# Side-chain replacements in a minibinder for ribose 5-phosphate isomerase B

The target is bacterial ribose 5-phosphate isomerase B.

Target sequence: MSIVYIASDHAGFHLKDFLAEYLVGKGHEVHDLGPASDAGCDYPDSARLVTDALLQREDALGILICGTGIGMSMAANRVHGIRAALATCEFHARACRAHNNANILCLGERVTGQGLAADLADIFLSTPFEGGRHLRRVQKFD

Starting binder sequence: GPVTMSEINAKVDELLRLAAESEAPEKVEEIDTEAVKIRRTRRRKGGRISYLIRVNLKNYRPD

Predicted complex (target, then binder):
């Protein structure tokens, strides 16, 4: 069980809604920070909500979804203390946790279908950071 | 007025405590504005309870 903050822009709304339901069904505590509909909203605003929440909860992880995931990654990574990773495959989801201590998974609804997105989220949330030499490297840019 | 993440988290923590103590979590969700909704989810009979917290913000500001 993990504490998860999830948000999207309008282009990622349906995948966000699906993942929120999927993850609570898997036993996670899920905080859906919006939007409540697929009406237009801007991805930097949604990224701000999740990054602000994570900065107050070291034991939580985040998921940010837009059309491609790229904008979410760029916006979230402007925030000190945030390590957001765009993942398009299982190895990205695992390695970003294990090697890079990512605290946000970024996905694109136009890139990743629901089935793969669920697998990526499961891997991301269940993979611990390995520390050791990886911690030394992450600290160079933190 | 505008709402900060600290205020949101404090409200959500309060509602989660009340939901954990109550047989009727919908009553707890309806105490506040419609900005925060909490739903209890049981994976299966006798299984672990988890929560879906939905936050609908209209006027957010950073702390």
């Amino acid at each position: 069980m993990s504490i998860v903050y999830i948000a999207s822009d309008h282009a990622g709304f349906h995948l966000k809604d699906f993942l929120a339901e999927y993850l609570v069904g898997k036993g996670h505590e899920v905080h859906d920070l919006g939007p409540a509909s697929d009406a237009g909203c801007d991805y930097p605003d949604s990224a701000r909500l999740v990054t602000d929440a994570l900065l107050q909860r070291e034991d939580a992880l985040g998921i940010l979804i837009c059309g491609t995931g790229i904008g979410m990654s760029m916006a979230a990574n402007r925030v000190h203390g945030i390590r957001a990773a765009l993942a398009t495959c299982e190895f990205h989801a695992r390695a970003c946790r294990a090697h890079n201590n990512a605290n946000i998974l970024c996905l694109g609804e136009r890139v990743t279908g629901q089935g793969l997105a669920a697998d990526l989220a499961d891997i991301f949330l269940s993979t611990p950071f390995e520390g050791g030499r990886h911690l030394r490297r992450v600290q160079k840019f933190d | 007025g505008p709402v900060t993440m600290s205020e949101i988290n404090a409200k959500v923590d309060e509602l989660l405590r009340l939901a954990a103590e109550s047989e009727a979590p919908e009553k707890v969700e309806e105490i506040d504005t419609e900005a925060v909704k909490i739903r209890r989810t049981r994976r299966r009979k006798g299984g672990r309870i988890s929560y879906l917290i939905r936050v609908n913000l209209k006027n957010y500001r950073p702390d």

Every structure here is predicted, and every change in binding is computed rather than measured.

1. Q: What happens when the starting binder takes K11→F + L16→K, both in its first helix?

A: The pair is computed to be favorable. Binder L16 only grazes target E29, whereas K16 forms a salt bridge with it, despite lying near the positive target R57. Position 11 has no lasting target contact with either side chain. Nearby, binder N9 gains a hydrogen bond to target Y5, and binder M5 trades target L49, D52 and Q56 for L33. The new charge pair is a plausible cause, though neither replacement is tested alone. This candidate becomes the parent, the design on which further replacements are made.

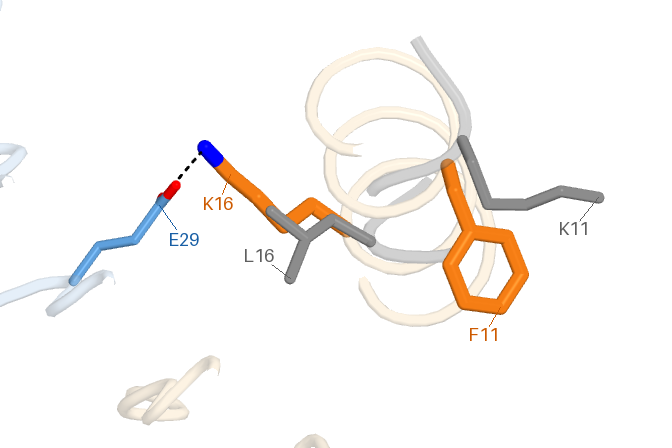
L16→K + K11→F near target E29, with the old binder laid onto the new pose, old side chains in gray, new ones in orange and target residues in blue. Dashes in these pictures mark polar contacts in a single prediction; the description keeps to bonds found in a majority of the models.

2. Q: How does L57→I, in the binder's third strand, compare with the parent?

A: This replacement is computed to be favorable, and the candidate becomes the new parent. Both isomers rest against target L49. Elsewhere, binder M5 returns to its earlier partners, while binder N9 loses its bond to target Y5 and binder R39 its salt bridge to target E21. These contacts do not readily explain the gain. Isoleucine branches close to the backbone, a shape that generally suits strands and may help here.

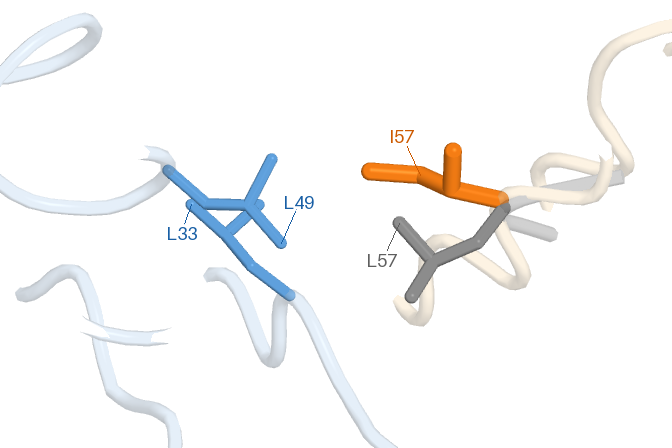
L57→I beside target L33 and L49.

3. Q: What comes of S50→F + Y60→I, in the third strand and the loop after it?

A: The result is computed to be strongly unfavorable, so the parent stays. Binder F50 still lies against target V24 and G27, but lacks serine's hydrogen bond to the V24 backbone. Binder Y60 packs against target L49 and hydrogen-bonds to target D52, while I60 hardly reaches L49. Packing of binder M5 with target Q56 and binder I53 with target E29 also disappears. Too much bulk at 50 or lost ring packing at 60 could be responsible, but the two cannot be separated.

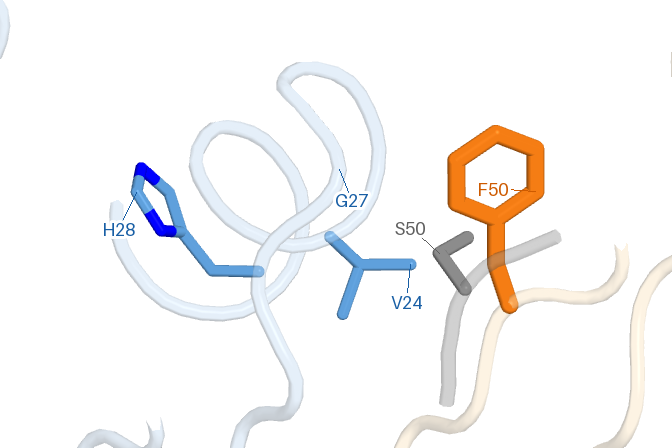
S50→F with target V24, G27 and H28.

4. Q: How does the binder fare with R54→Y + P62→R, in the third strand and the terminal loop?

A: Together they are computed to be unfavorable, and neither is kept. Binder R54 forms salt bridges with target D17, E21 and D32, whereas Y54 simply leans on D32. Binder P62 skims target R48 and D52, while R62 presses against R48, bringing two positive charges together. Among other shifts, binder N9 and S50 lose their hydrogen bonds to target Q56 and V24, respectively. Repulsion at 62 or a bulky ring facing an acidic patch may account for the decline.

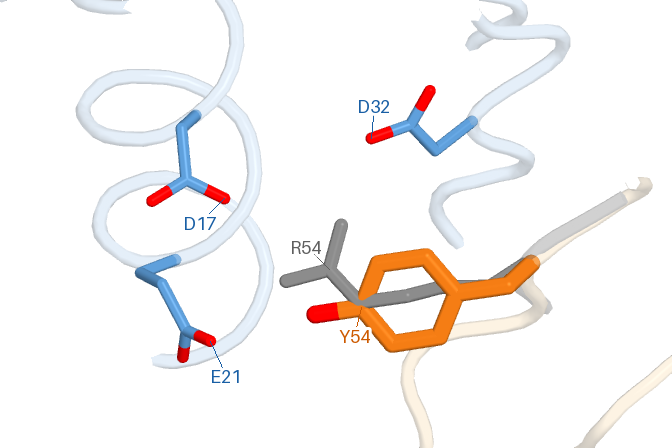
R54→Y facing target D17, E21 and D32.

5. Q: What is the effect of S6→A + D63→S, in the first helix and at the binder's C-terminus?

A: It is computed to be neutral, leaving the parent in place. Binder S6 and D63 both hydrogen-bond to target Q56, and both bonds go. A6 keeps only a faint contact with Q56, while S63 bonds to target D52 through its backbone and side chain. The new bonds may offset the old ones, or none may be worth much in competition with water.

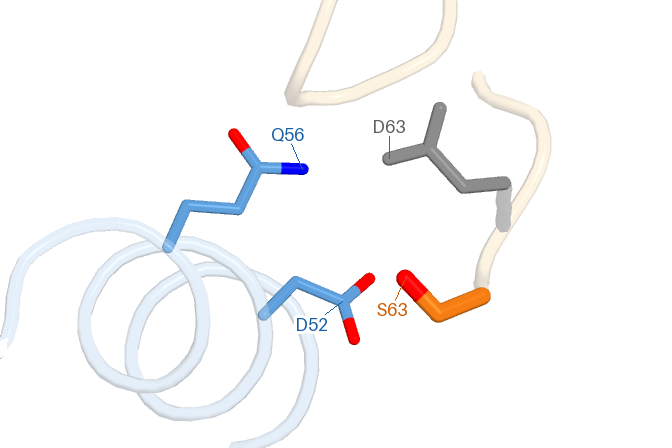
D63→S with target D52 and Q56.

6. Q: What about N9→M + R40→L, in the first helix and second strand?

A: This candidate is computed to be favorable and takes over as the parent. Binder N9 offers a hydrogen bond to target Q56, while the longer, nonpolar M9 lies across target A53, Q56 and R57. Position 40 makes no persistent target contact before or after. Binder N56 also picks up target A36, while binder M5 and S50 each shed some packing. Broader contact at 9 could help, as could an effect of L40 within the binder, so neither can claim the gain.

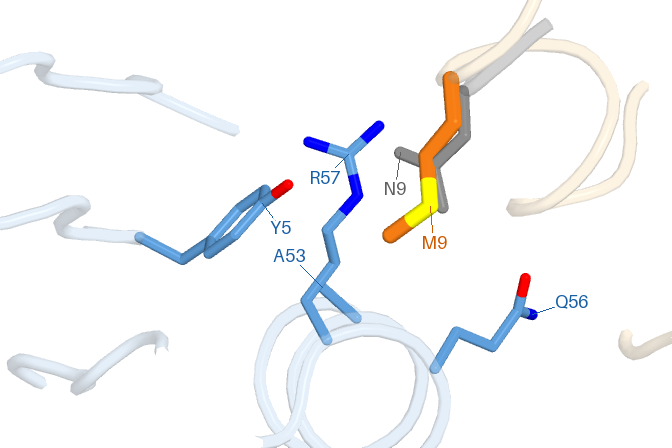
N9→M among target Y5, A53, Q56 and R57.

7. Q: Does V55→H, in the third strand, change the prediction?

A: The replacement is computed to be neutral and is not carried forward. Binder V55 pairs its backbone with target D32 and packs against target L33. H55 preserves both, adding packing with target H31 and D32 and another hydrogen bond to the D32 backbone. The additions bring no clear benefit, perhaps because a polar ring must give up water to make them.

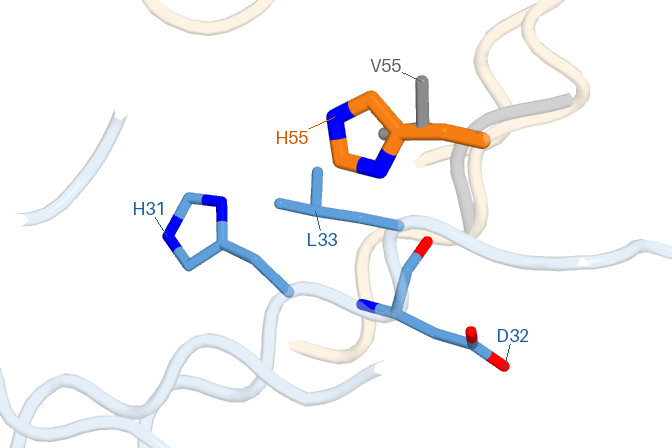
V55→H alongside target H31, D32 and L33.

8. Q: What does I49→V do, early in the third strand?

A: Computed binding is essentially unchanged, and the parent keeps I49. Either side chain only brushes target G27. Valine retains isoleucine's branching with one carbon fewer, and that carbon apparently contributes little at the margin of the interface.

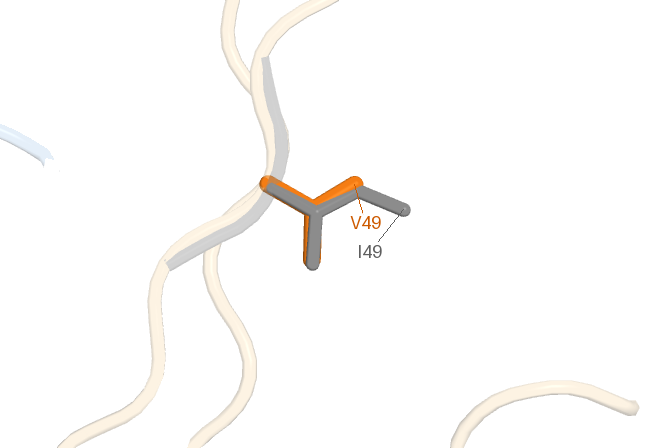
I49→V, with no target residue close enough to be drawn.

9. Q: How does S50→N + D63→G, in the third strand and at the C-terminus, turn out?

A: The combination is computed to be neutral, so the parent stands. Binder S50 hydrogen-bonds to the backbone of target V24 and sits against G27, whereas N50 makes only glancing contact with target V24, G27 and H28. Binder G63 exchanges aspartate's bond to target Q56 for a backbone bond to target D52. Neither original hydrogen bond seems essential.

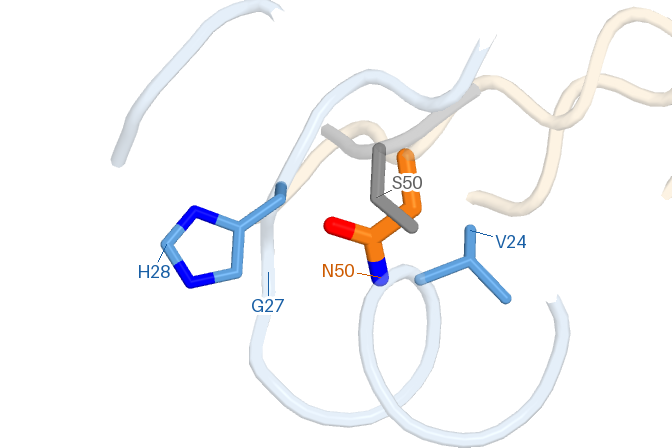
S50→N near target V24, G27 and H28.

10. Q: What follows from I53→H + I57→L, both in the third strand?

A: This pair is computed to be unfavorable and is dropped. Binder H53 keeps the backbone bonds to target V30 and D32 and the packing against H31, and binder L57 still meets target L49, so the contacts offer no explanation. However, I57→L undoes the favorable replacement in candidate 2, which makes it a likely contributor. Any separate cost of histidine at 53 is unknown.

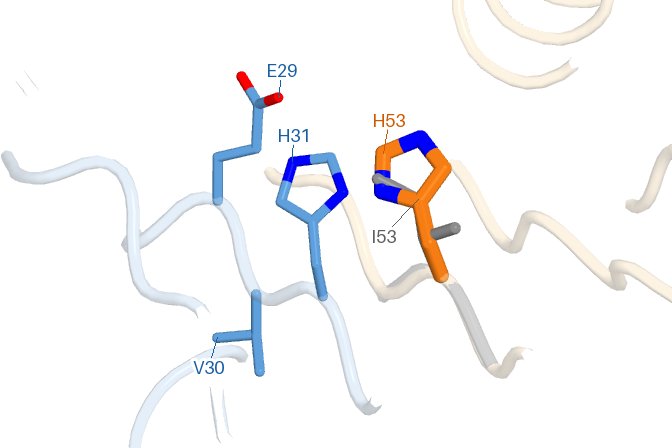
I53→H across from target E29, V30 and H31.

11. Q: Where does S6→T + P62→Q, in the first helix and terminal loop, leave the design?

A: It is computed to be about level with the parent, which is retained. Binder S6 is by now only in slight contact with target Q56, and T6 forms a hydrogen bond there. Binder Q62 turns proline's light contacts into packing against target R48 and a hydrogen bond to target D52. These polar bonds may merely substitute for bonds to water.

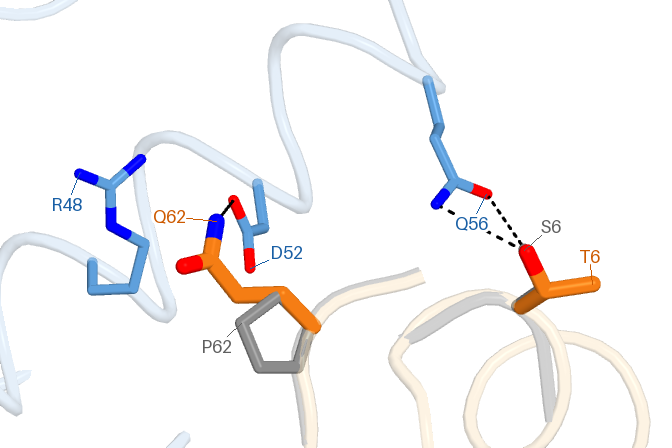
P62→Q + S6→T with target R48, D52 and Q56.

12. Q: What happens with M9→N + P25→S, in the first helix and a loop?

A: The outcome is computed to be neutral, and the parent is unchanged. Binder N9 gives up methionine's packing against target A53, Q56 and R57 and recovers its hydrogen bond to Q56. Position 25 has no stable target contact either way. Binder M5 regains target Q56, and binder Y51 adds a backbone bond to target H28. These may compensate, but the result cautions against crediting methionine alone for candidate 6.

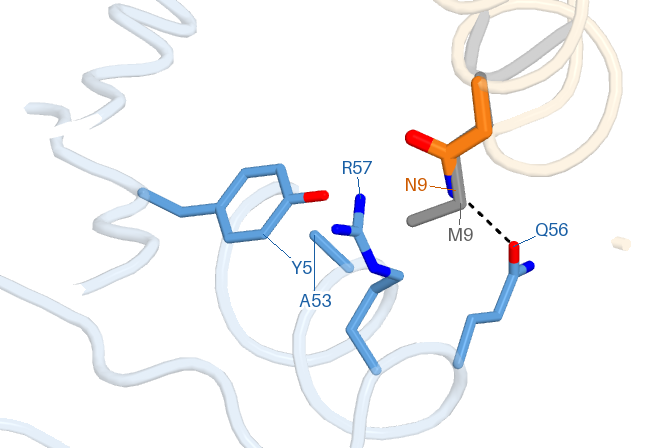
M9→N with target Y5, A53, Q56 and R57.

13. Q: And what of M9→N + E21→P, both in the binder's first helix?

A: This too is computed to be neutral and is not adopted. Binder position 9 again swaps packing for a hydrogen bond to target Q56, and binder M5 again reaches Q56. Neither E21 nor P21 of the binder holds a contact with the target. Proline usually disrupts helices, but may be tolerated this near the helix's end.

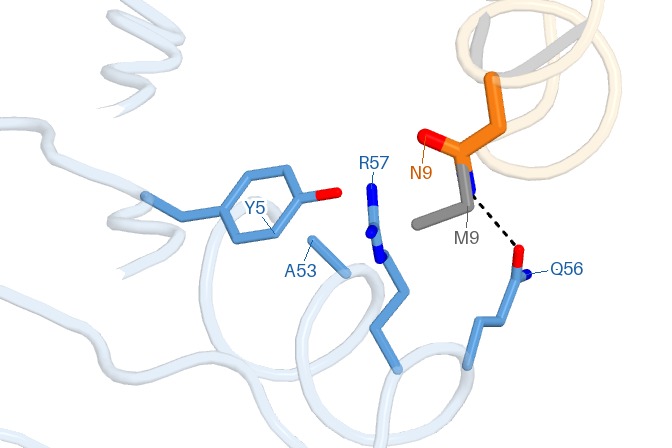
M9→N in this candidate, beside target Y5, A53, Q56 and R57.

14. Q: How does I49→L + Y60→F, in the third strand and terminal loop, compare?

A: Predicted binding stays about the same, and so the parent remains. Leucine at binder position 49 grazes target G27 just as isoleucine does. Binder F60 lacks the hydroxyl that bonds to target D52 but keeps its ring against target L49. Read alongside candidate 3, this suggests that the ring matters more than the hydrogen bond.

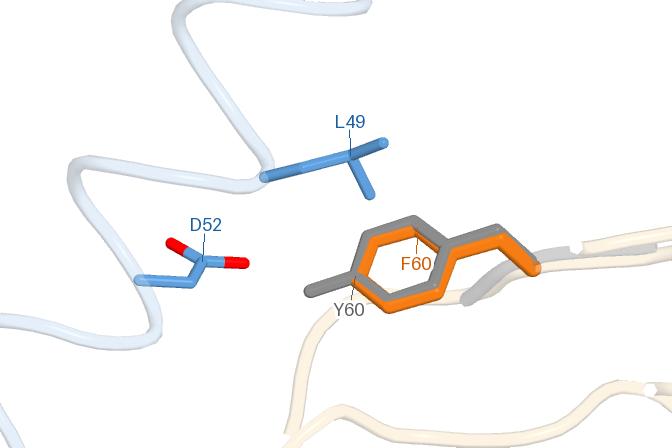
Y60→F next to target L49 and D52.

15. Q: What results from M9→F + I53→L, in the first helix and third strand?

A: The two are computed to be neutral together, and neither is kept. Binder F9 covers target A53, Q56 and R57 as methionine does, and also reaches Y5. Binder L53 preserves the backbone bonds to target V30 and D32 and the packing against H31. Both positions appear to accept another hydrophobic shape.

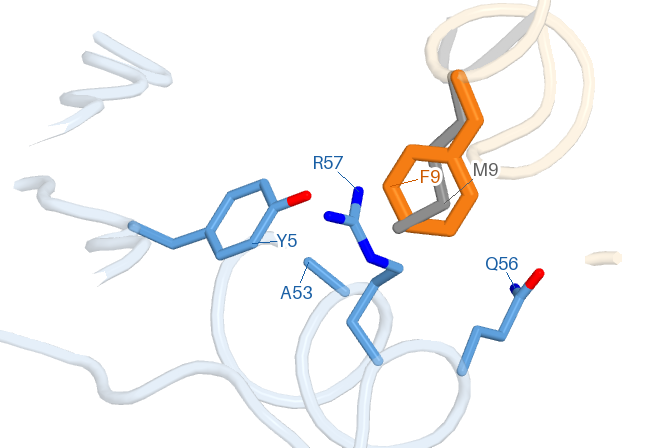
M9→F among target Y5, A53, Q56 and R57.

16. Q: What does R54→K do in the third strand?

A: Lysine is computed to be neutral, and the parent keeps arginine. The salt bridges to target D17, E21 and D32 vanish, leaving K54 in marginal contact with D32. The close approach to the like-charged target K16 goes too, and binder Y51 gains a backbone bond to target H28. The bridges thus look dispensable, perhaps because a flexible positive side chain still complements this acidic patch from farther away.

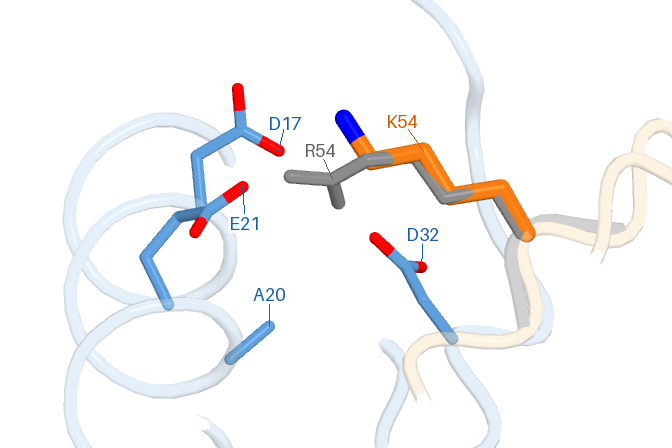
R54→K with target D17, A20, E21 and D32.

The best design overall is candidate 6, which carries K11→F + L16→K + L57→I + N9→M + R40→L. It is computed to be far more favorable than the start, and its interface is predicted with confidence.

Final binder sequence: GPVTMSEIMAFVDELKRLAAESEAPEKVEEIDTEAVKIRLTRRRKGGRISYLIRVNIKNYRPD

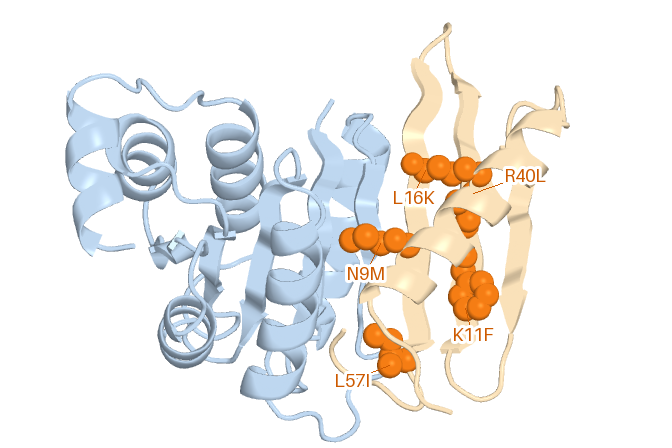
The final complex, with the target in pale blue, the binder in pale orange and side chains that differ from the start as orange spheres.

For this target, the predictions favor a binder strand that pairs with target V30 and D32 through the backbones of binder Y51, I53 and V55. Hydrophobic side chains flank that pairing, with binder L52 against target V24 and V30, and binder M5, I57 and Y60 around target L49. Isoleucine over leucine at 57 is the only gain traced to a single replacement. Either tyrosine or phenylalanine serves at 60.

The favored design also places positive side chains opposite acidic ones: binder K16 at target E29, and arginine at binder 54, where lysine does about as well, by target D17, E21 and D32. Binder position 9 accepts methionine, phenylalanine or asparagine, and positions 6, 49 and 63 tolerate the replacements tried. Extra hydrogen bonds alone bring little predicted benefit.

The predictions argue against a bulky ring at binder 50 combined with loss of the ring at 60, tyrosine at 54 combined with arginine at 62 beside target R48, and histidine at 53 combined with leucine at 57. Each of those warnings applies to the pair as tested.